The starting design was a nanobody set against an HTH cro/C1-type domain-containing protein from Clostridia.

Target sequence: MKNRIAEYRKKAGMSQDQLSKKIGISRPYLSDIERGIKIPGAIIVKKICNILKTNFEALFFTEDVHYSEHILLKTAGRER

Starting nanobody, numbered sequentially rather than by an antibody scheme: QVQLQESGGGLVQAGGSLRLSCAASGRTSSIFVIGWFRQAPGKEREFVAAIFWKAGITNYADSVKGRFTISRDNAKNTVYLQMNSLKPEDTAVYYCAAMDDSTIYGTYDYWGQGTQVTVSS

Computed backbone of the complex, before any changes:
């Protein structure tokens, strides 16, 4: 699950250790979430949004900057 | 409690397309995420794609990005996985799964029975 949690964490001047302690999770689990390897549950998402002073859409709505994938996503999204 | 039922699997030639469906029933208002997973013989189950139930935001594994599209029909409580440009390595049993909106960790509480997708060269 791609996300912008690491981006918003760094903007807030926080290490992974600091953020994971504030959430109440392990630093390795936070690292897996930031890398998109693991999906956080709804409770952890709410905590992240509150701590980083942002919202769900800002964290999980990501534009793919890889040109070939970006072209295909534009085509799929336009049918809605 | 949520029940999930997959359909739309089958045999297809490489380069072909299939659309999988995941029909959700029961307490569907408590769903946070619907995800698609797949498991090939002798391999671990892997993440394919997910859609956030209410927000409609989608996310994909790198291996399927640009080829697969996850979508939702709110009127039918159904999630679709459109699979284009299929490859033999996409051969697997595909499962849909639901994560409840009270889940602390990213565990999926409800699982479908699976549908077989076979891609021949």
């Amino acid at each position: 699950m791609k996300n912008r949690i690491a981006e918003y964490r760094k903007k807030a001047g926080m290490s992974q250790d600091q953020l994971s302690k504030k959430i109440g999770i392990s630093r390795p689990y936070l690292s897996d979430i930031e890398r998109g390897i693991k999906i956080p549950g709804a409770i952890i998402v709410k905590k992240i949004c509150n701590i980083l002073k942002t919202n769900f859409e800002a964290l999980f709505f990501t534009e793919d900057v890889h040109y070939s994938e970006h072209i295909l996503l534009k085509t799929a999204g336009r049918e809605r | 409690q949520v029940q999930l039922q997959e359909s739309g699997g089958g045999l297809v030639q490489a380069g072909g397309s299939l659309r999988l469906s995941c029909a959700a029933s029961g307490r569907t208002s408590s769903i946070f995420v619907i995800g698609w997973f797949r498991q090939a013989p002798g391999k671990e189950r892997e993440f394919v794609a997910a859609i956030f139930w209410k927000a409609g935001i989608t996310n994909y594994a790198d291996s399927v990005k640009g080829r697969f599209t996850i979508s939702r029909d709110n009127a039918k409580n159904t999630v679709y996985l459109q699979m284009n440009s299929l490859k033999p390595e996409d051969t697997a049993v595909y499962y849909c799964a639901a994560m409840d909106d009270s889940t602390i960790y990213g565990t999926y509480d409800y699982w479908g029975q699976g549908t077989q997708v076979t891609v021949s060269s």

The binder's CDR1 and CDR2 loops covered a hydrophobic patch around the target's Phe56, while CDR3 hydrogen-bonded to the target's backbone at Ile39 and from Gly41 to Ile43. Binding was never measured; every structure and outcome here is a computer prediction. Each round mutated the working design, initially this nanobody, and mutations were carried forward only where stated.

## Round 1: Ser102

Valine went in place of Ser102, a CDR3 residue that grazed the target's Ile43. For this variant, predicted binding was essentially unchanged. Valine only brushed the target's Ala42 and Ile43, probably burying too little surface to matter.

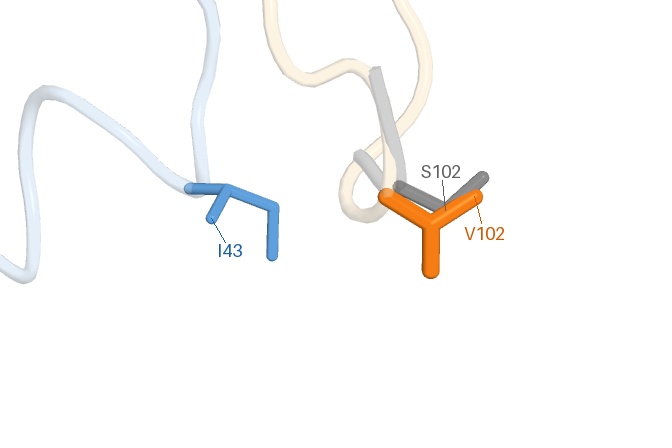
Valine (orange) in place of Ser102 (gray), with the target's Ile43 (blue). The close-ups each come from a single predicted structure, whose polar contacts are dashed; the discussion ignores those that don't recur across predictions.

## Round 2: Tyr105

CDR3 received lysine in place of Tyr105, which packed against the target's Tyr29 and Ile44. With lysine there, the binder was predicted to roughly match the working design. Its pose was uncertain, however, so the tie was weak evidence that the ring was dispensable.

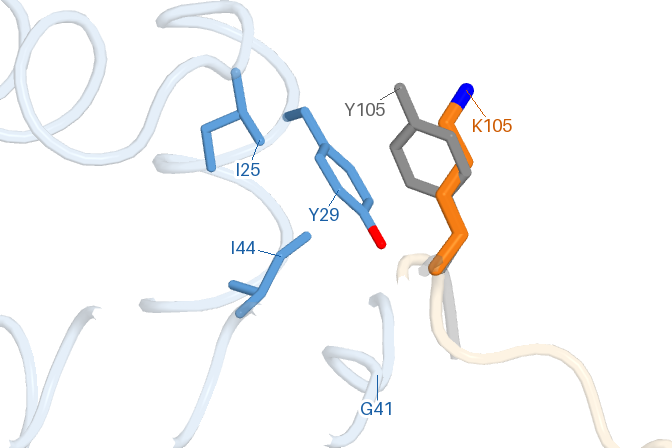
Lysine in place of Tyr105, with the target's Tyr29 and Ile44.

## Round 3: Phe32

Leucine went in place of Phe32, whose ring in CDR1 rested on the target's Ala42, Val45 and Phe56. Here the mutation lowered predicted binding. No reliable pose emerged, but the smaller leucine may have covered this patch less fully.

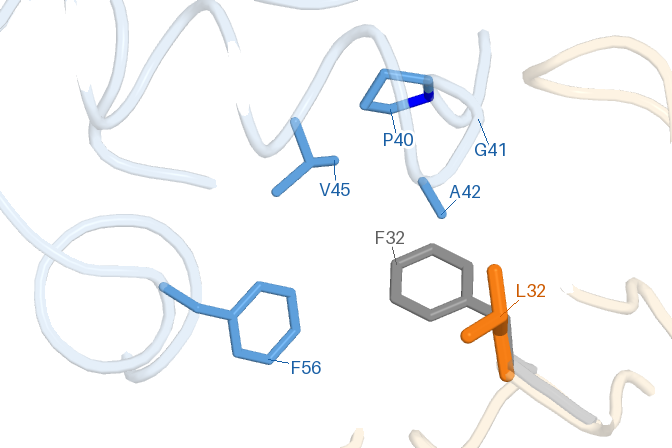
Leucine in place of Phe32, laid onto the earlier pose, with the target's Ala42, Val45 and Phe56.

## Round 4: Thr103

Isoleucine went in place of Thr103, whose backbone in CDR3 hydrogen-bonded to that of the target's Ala42 and Ile43. Once it was introduced, the binder was expected to hold more loosely. The model could not place this variant confidently, leaving the cause unclear.

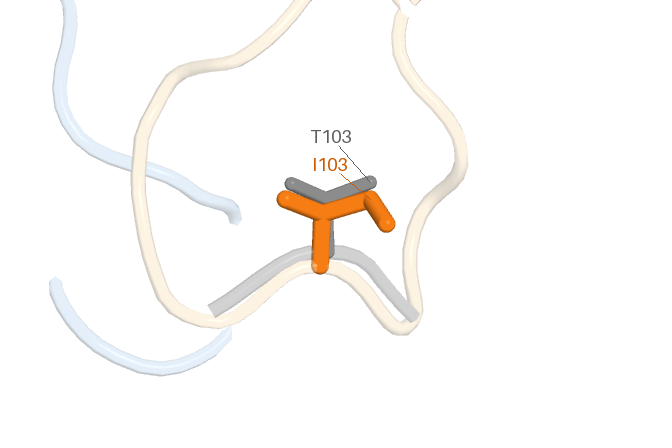
Isoleucine in place of Thr103, with no target residue near enough to draw.

## Round 5: Phe32

This round put tryptophan in place of Phe32, the ring on the target's Ala42, Val45 and Phe56. The prediction flagged it as probably tighter, and it became the working design.

Tryptophan kept those contacts, reached the target's Gly41 and hydrogen-bonded to the backbone of its Pro40. The broader ring and its NH donor, which phenylalanine lacks, plausibly explained the gain. The pose also shifted: the binder's Phe52 met the target's Ile39, while its Ile57 and Asn59 left the target's Glu57 and Lys2, respectively.

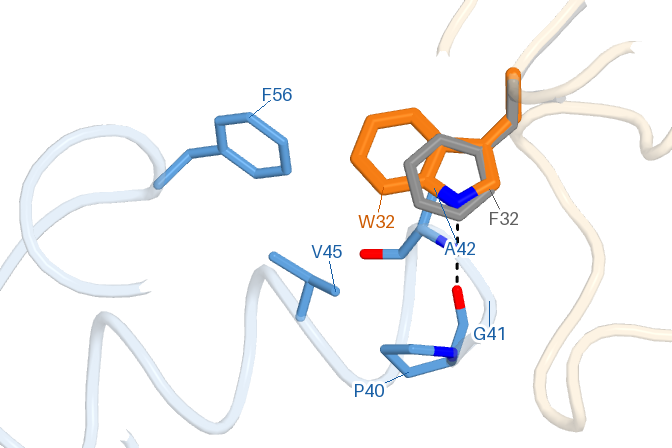
Tryptophan in place of Phe32, the earlier binder laid onto the variant's pose, with the target's Pro40, Val45 and Phe56.

## Round 6: Gly106

Aspartate went in place of Gly106, a CDR3 residue now only skimming the target's Tyr29 and Ile39 to Gly41. Following this mutation, predicted binding stayed about level. Aspartate hydrogen-bonded to the target's Tyr29 and formed a salt bridge with its Lys38, but the cost of stripping water from charged groups may have offset these gains.

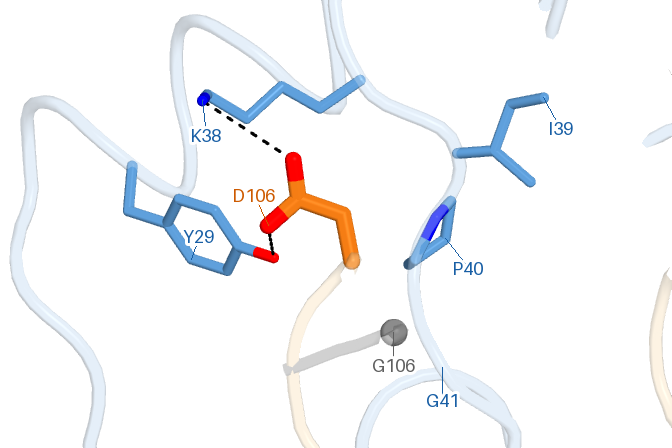
Aspartate in place of Gly106, with the target's Tyr29 and Lys38.

## Round 7: Ser102

Leucine went in place of Ser102, at the fringe of the target's Ile43. For this variant, the interface was predicted to bind much as before. Although the binder's Thr103 regained a backbone hydrogen bond to that isoleucine, leucine itself hardly reached it, suggesting a peripheral position.

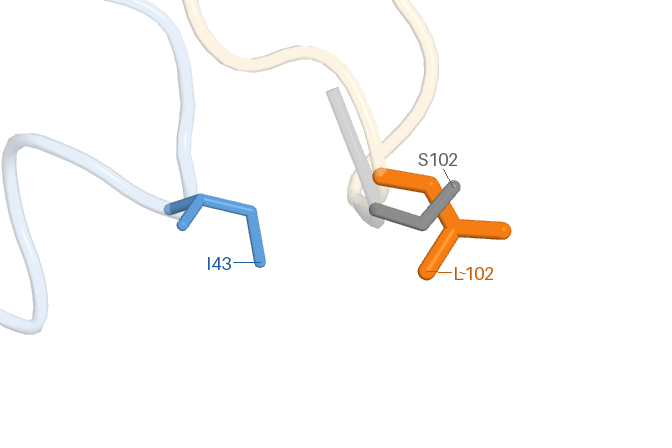
Leucine in place of Ser102, with the target's Ile43.

## Round 8: Gly106

Histidine went in place of Gly106, which lightly touched the target's Tyr29 and neighboring loop. With histidine there, the binder underperformed the working design in the prediction. It hydrogen-bonded to the target's Tyr29 and packed against Tyr29 and Lys38, but made no salt bridge. Perhaps it added bulk without aspartate's compensating charge.

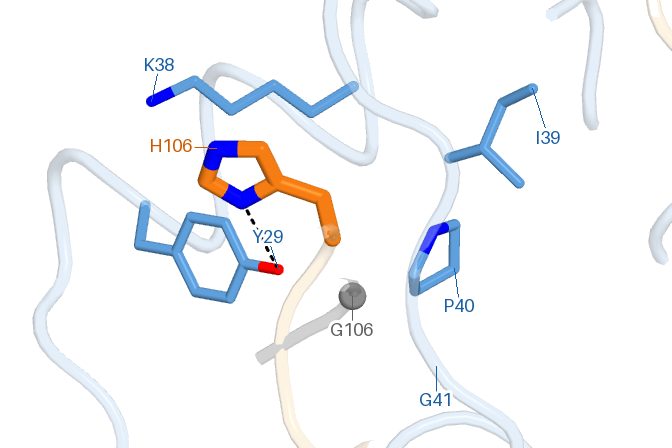
Histidine in place of Gly106, with the target's Tyr29 and Lys38.

## Round 9: Phe52 and Gly56

CDR2 received methionine in place of Phe52, which lay against the target's Met1, Ile39 and Phe56, and tyrosine in place of Gly56, which had no steady contact. Here the pair lowered predicted binding. Methionine lost the target's Ile39 and tyrosine found no lasting partner; either could have been responsible.

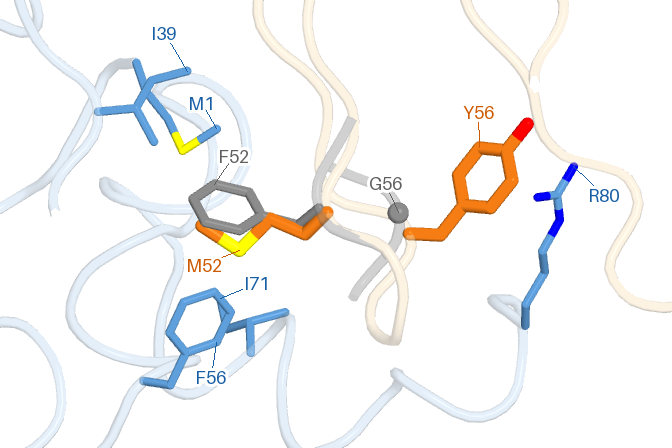
Methionine in place of Phe52 and tyrosine in place of Gly56, with the target's Met1, Ile39 and Phe56.

## Round 10: Asp101

Asparagine went in place of Asp101, a CDR3 residue just touching the target's Ala42 and Ile43. Once the charge was removed, the binder was expected to bind about as before. The same faint contacts remained, so the charge apparently contributed little.

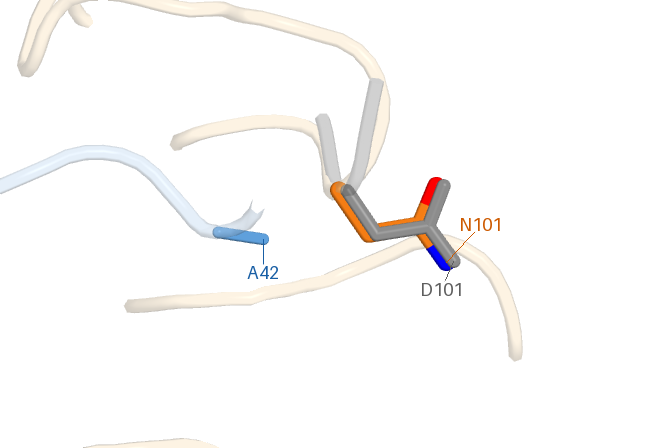
Asparagine in place of Asp101, with the target's Ala42.

## Round 11: Met99

Phenylalanine went in place of Met99, which brushed the target's Ile39, Pro40 and Gly41 from CDR3. The prediction flagged this variant as probably far looser. Its pose was unreliable, though a rigid ring might not fit where flexible methionine did.

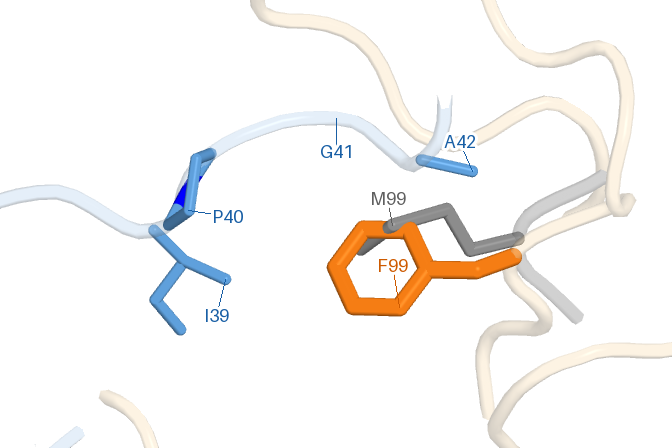
Phenylalanine in place of Met99, with the target's Ile39 to Ala42.

## Round 12: Lys54 and Gly106

Asparagine went in place of Lys54, a CDR2 residue without steady contacts, and aspartate in place of Gly106, which skimmed the target's Tyr29. Following these mutations, the binder was predicted to bind more tightly, and both entered the working design.

Aspartate again bonded to the target's Tyr29 and Lys38, now also packing on the tyrosine, and the binder's Phe47 and Thr103 gained contacts. Since aspartate alone had tied, asparagine seemingly contributed, at least in combination. It had no steady partner, so contacts did not explain how.

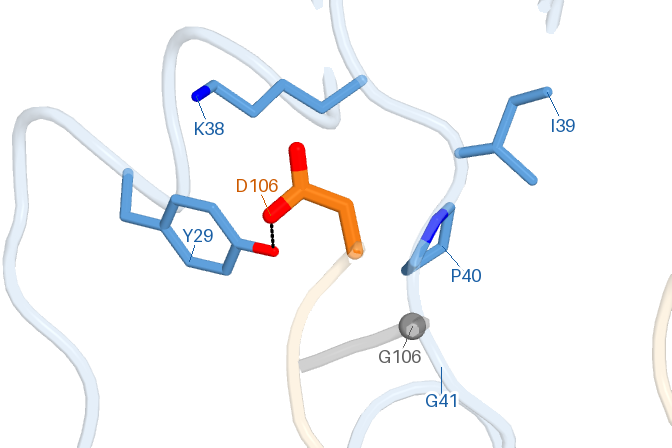
Aspartate in place of Gly106, with the target's Tyr29 and Lys38.

## Round 13: Gly56

Tyrosine alone went in place of Gly56, which still lacked a steady contact. For this variant, the modelled interface bound worse. Tyrosine found no partner, and the binder's Thr103 slipped off the target's Gly41. Glycine allows backbone angles that other residues resist, which CDR2 may have needed.

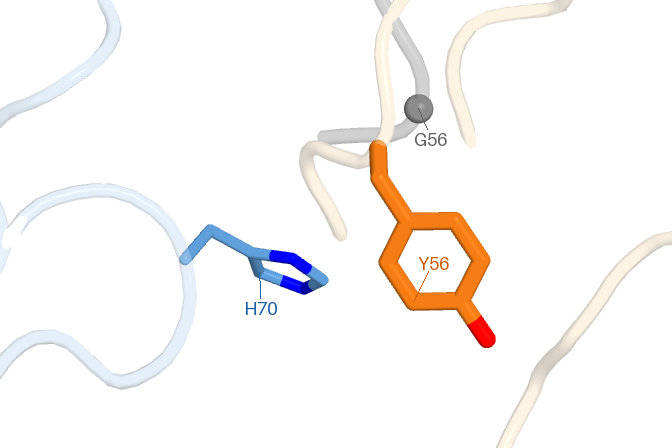
Tyrosine in place of Gly56, with the target's His70.

## Round 14: Trp32 and Asn54

Phenylalanine went in place of Trp32, which bonded to the target's Pro40 and covered the patch beside it, and arginine in place of Asn54, which had no steady partner. With both present, the binder was predicted to underperform the working design. Phenylalanine lost the hydrogen bond and the target's Phe56, while arginine engaged nothing steadily. This fitted round 5, although arginine may have shared the blame.

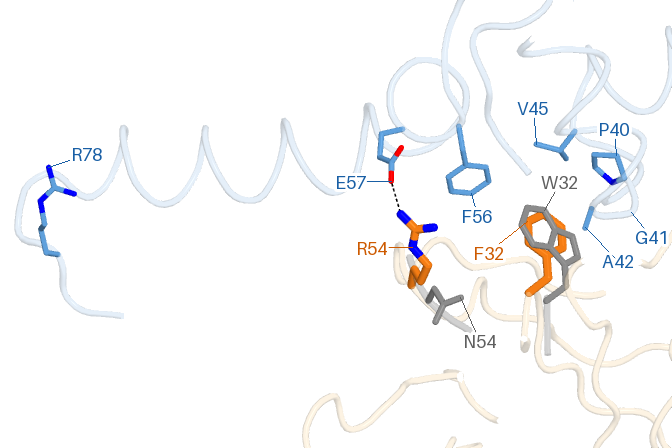
Phenylalanine in place of Trp32 and arginine in place of Asn54, with the target's Pro40, Val45 and Phe56.

## Round 15: Ala55

CDR2 received tryptophan in place of Ala55, which sat against the target's Phe56 and Phe61. Here the mutation raised predicted binding greatly and joined the working design.

Tryptophan kept both contacts and added packing and a hydrogen bond with the target's Glu57, though the binder's Met99 lost its packing on the target's Ile39. The large ring probably covered aromatic surface that alanine had left exposed, while offering its NH to a polar neighbor.

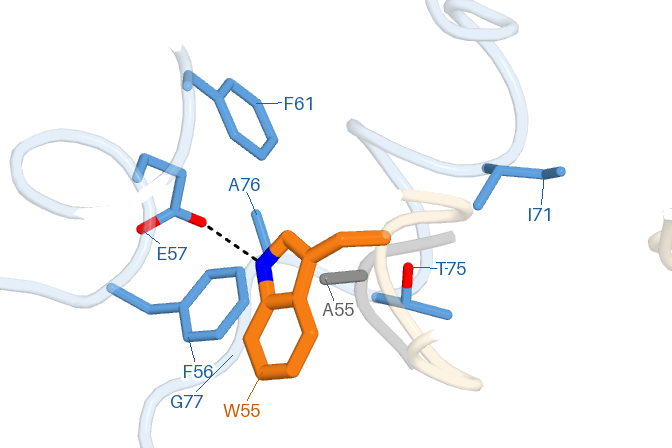
Tryptophan in place of Ala55, with the target's Phe56, Glu57 and Phe61.

## Round 16: Phe52 and Asn54

Leucine went in place of Phe52, which spanned the target's Met1, Ile39 and Phe56, and alanine in place of Asn54, now grazing the target's Ile71. Once both were introduced, the binder was expected to hold far more loosely.

Leucine, like methionine earlier, missed the target's Ile39, as did the binder's Phe47. The binder's Trp55 met the target's Thr75 but lost its hydrogen bond to Glu57. Losing the ring at position 52 was a plausible cause, but alanine's effect could not be separated.

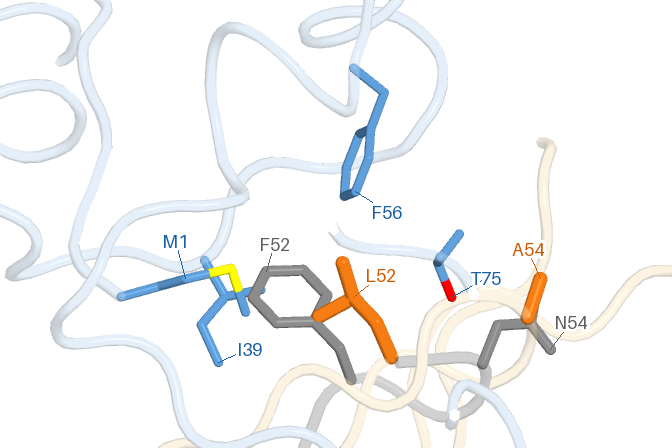
Leucine in place of Phe52 and alanine in place of Asn54, with the target's Met1, Ile39 and Phe56.

## Round 17: Gly56

Aspartate went in place of Gly56, which now brushed the target's Tyr67. The prediction flagged it as probably much looser. Aspartate made no steady contact, and the binder's Thr103 and Asp106 lost packing on the target's Gly41 and Tyr29. With two such different replacements faring poorly, the loop likely depended on glycine's flexibility or small size.

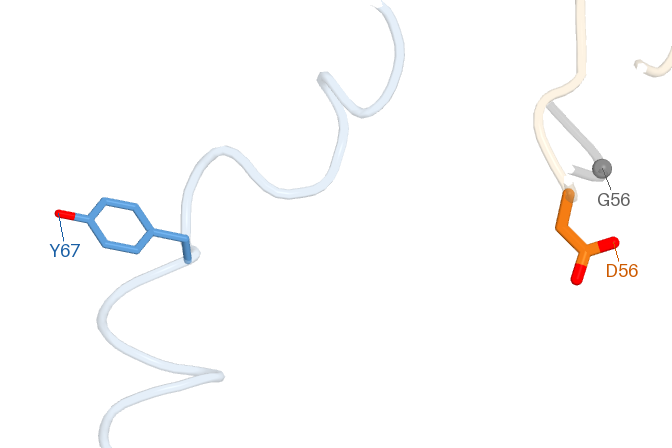
Aspartate in place of Gly56, with the target's Tyr67.

## Round 18: Asp101

Asparagine again went in place of Asp101, still at the edge of the target's Ala42 and Ile43. Following this mutation, predicted binding was about the same. Asparagine added only a glancing contact with the target's Lys46, again suggesting a tolerant position.

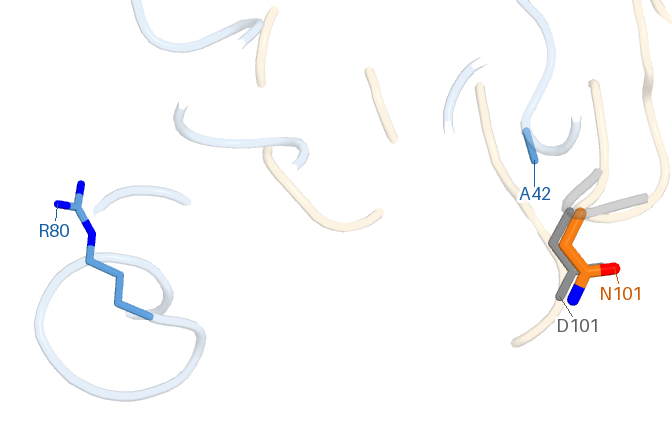
Asparagine in place of Asp101, with the target's Ala42 and Arg80.

## What the target wants

The best design came from round 15 and carried Trp32, Asn54, Trp55 and Asp106. It was predicted to bind far better than the start, with a confidently modelled interface.

Final sequence: QVQLQESGGGLVQAGGSLRLSCAASGRTSSIWVIGWFRQAPGKEREFVAAIFWNWGITNYADSVKGRFTISRDNAKNTVYLQMNSLKPEDTAVYYCAAMDDSTIYDTYDYWGQGTQVTVSS

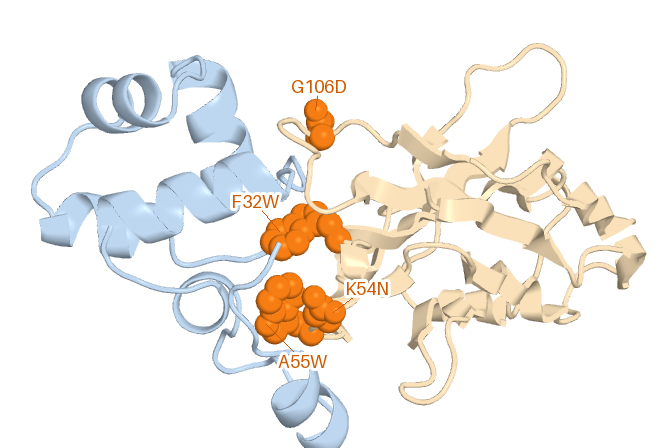
The final complex, with the target pale blue, the binder pale orange and side chains differing from the start as orange spheres.

The predictions favored large aromatic side chains around the target's Phe56, especially ones that could also donate a hydrogen bond: the binder's Trp32 by the target's Pro40 and Val45, and its Trp55 by the target's Glu57 and Phe61. The binder's Phe52 and Ile57 completed this hydrophobic cover, with Phe52 seemingly worth keeping to reach the target's Ile39.

In CDR3, the models favored preserving residues 103 to 105, whose backbone paired with the target's Gly41 to Ile43. Aspartate at binder position 106 suited the target's Tyr29 and Lys38, but improved the prediction only alongside the binder's Asn54. Binder positions 101 and 102 offered little either way.

The predictions argued against shrinking the binder's ring at 32, replacing Gly56, or introducing phenylalanine at 99, isoleucine at 103 or histidine at 106. Added bulk paid off where the side chain already rested on the target's hydrophobic patch and could cover more of it.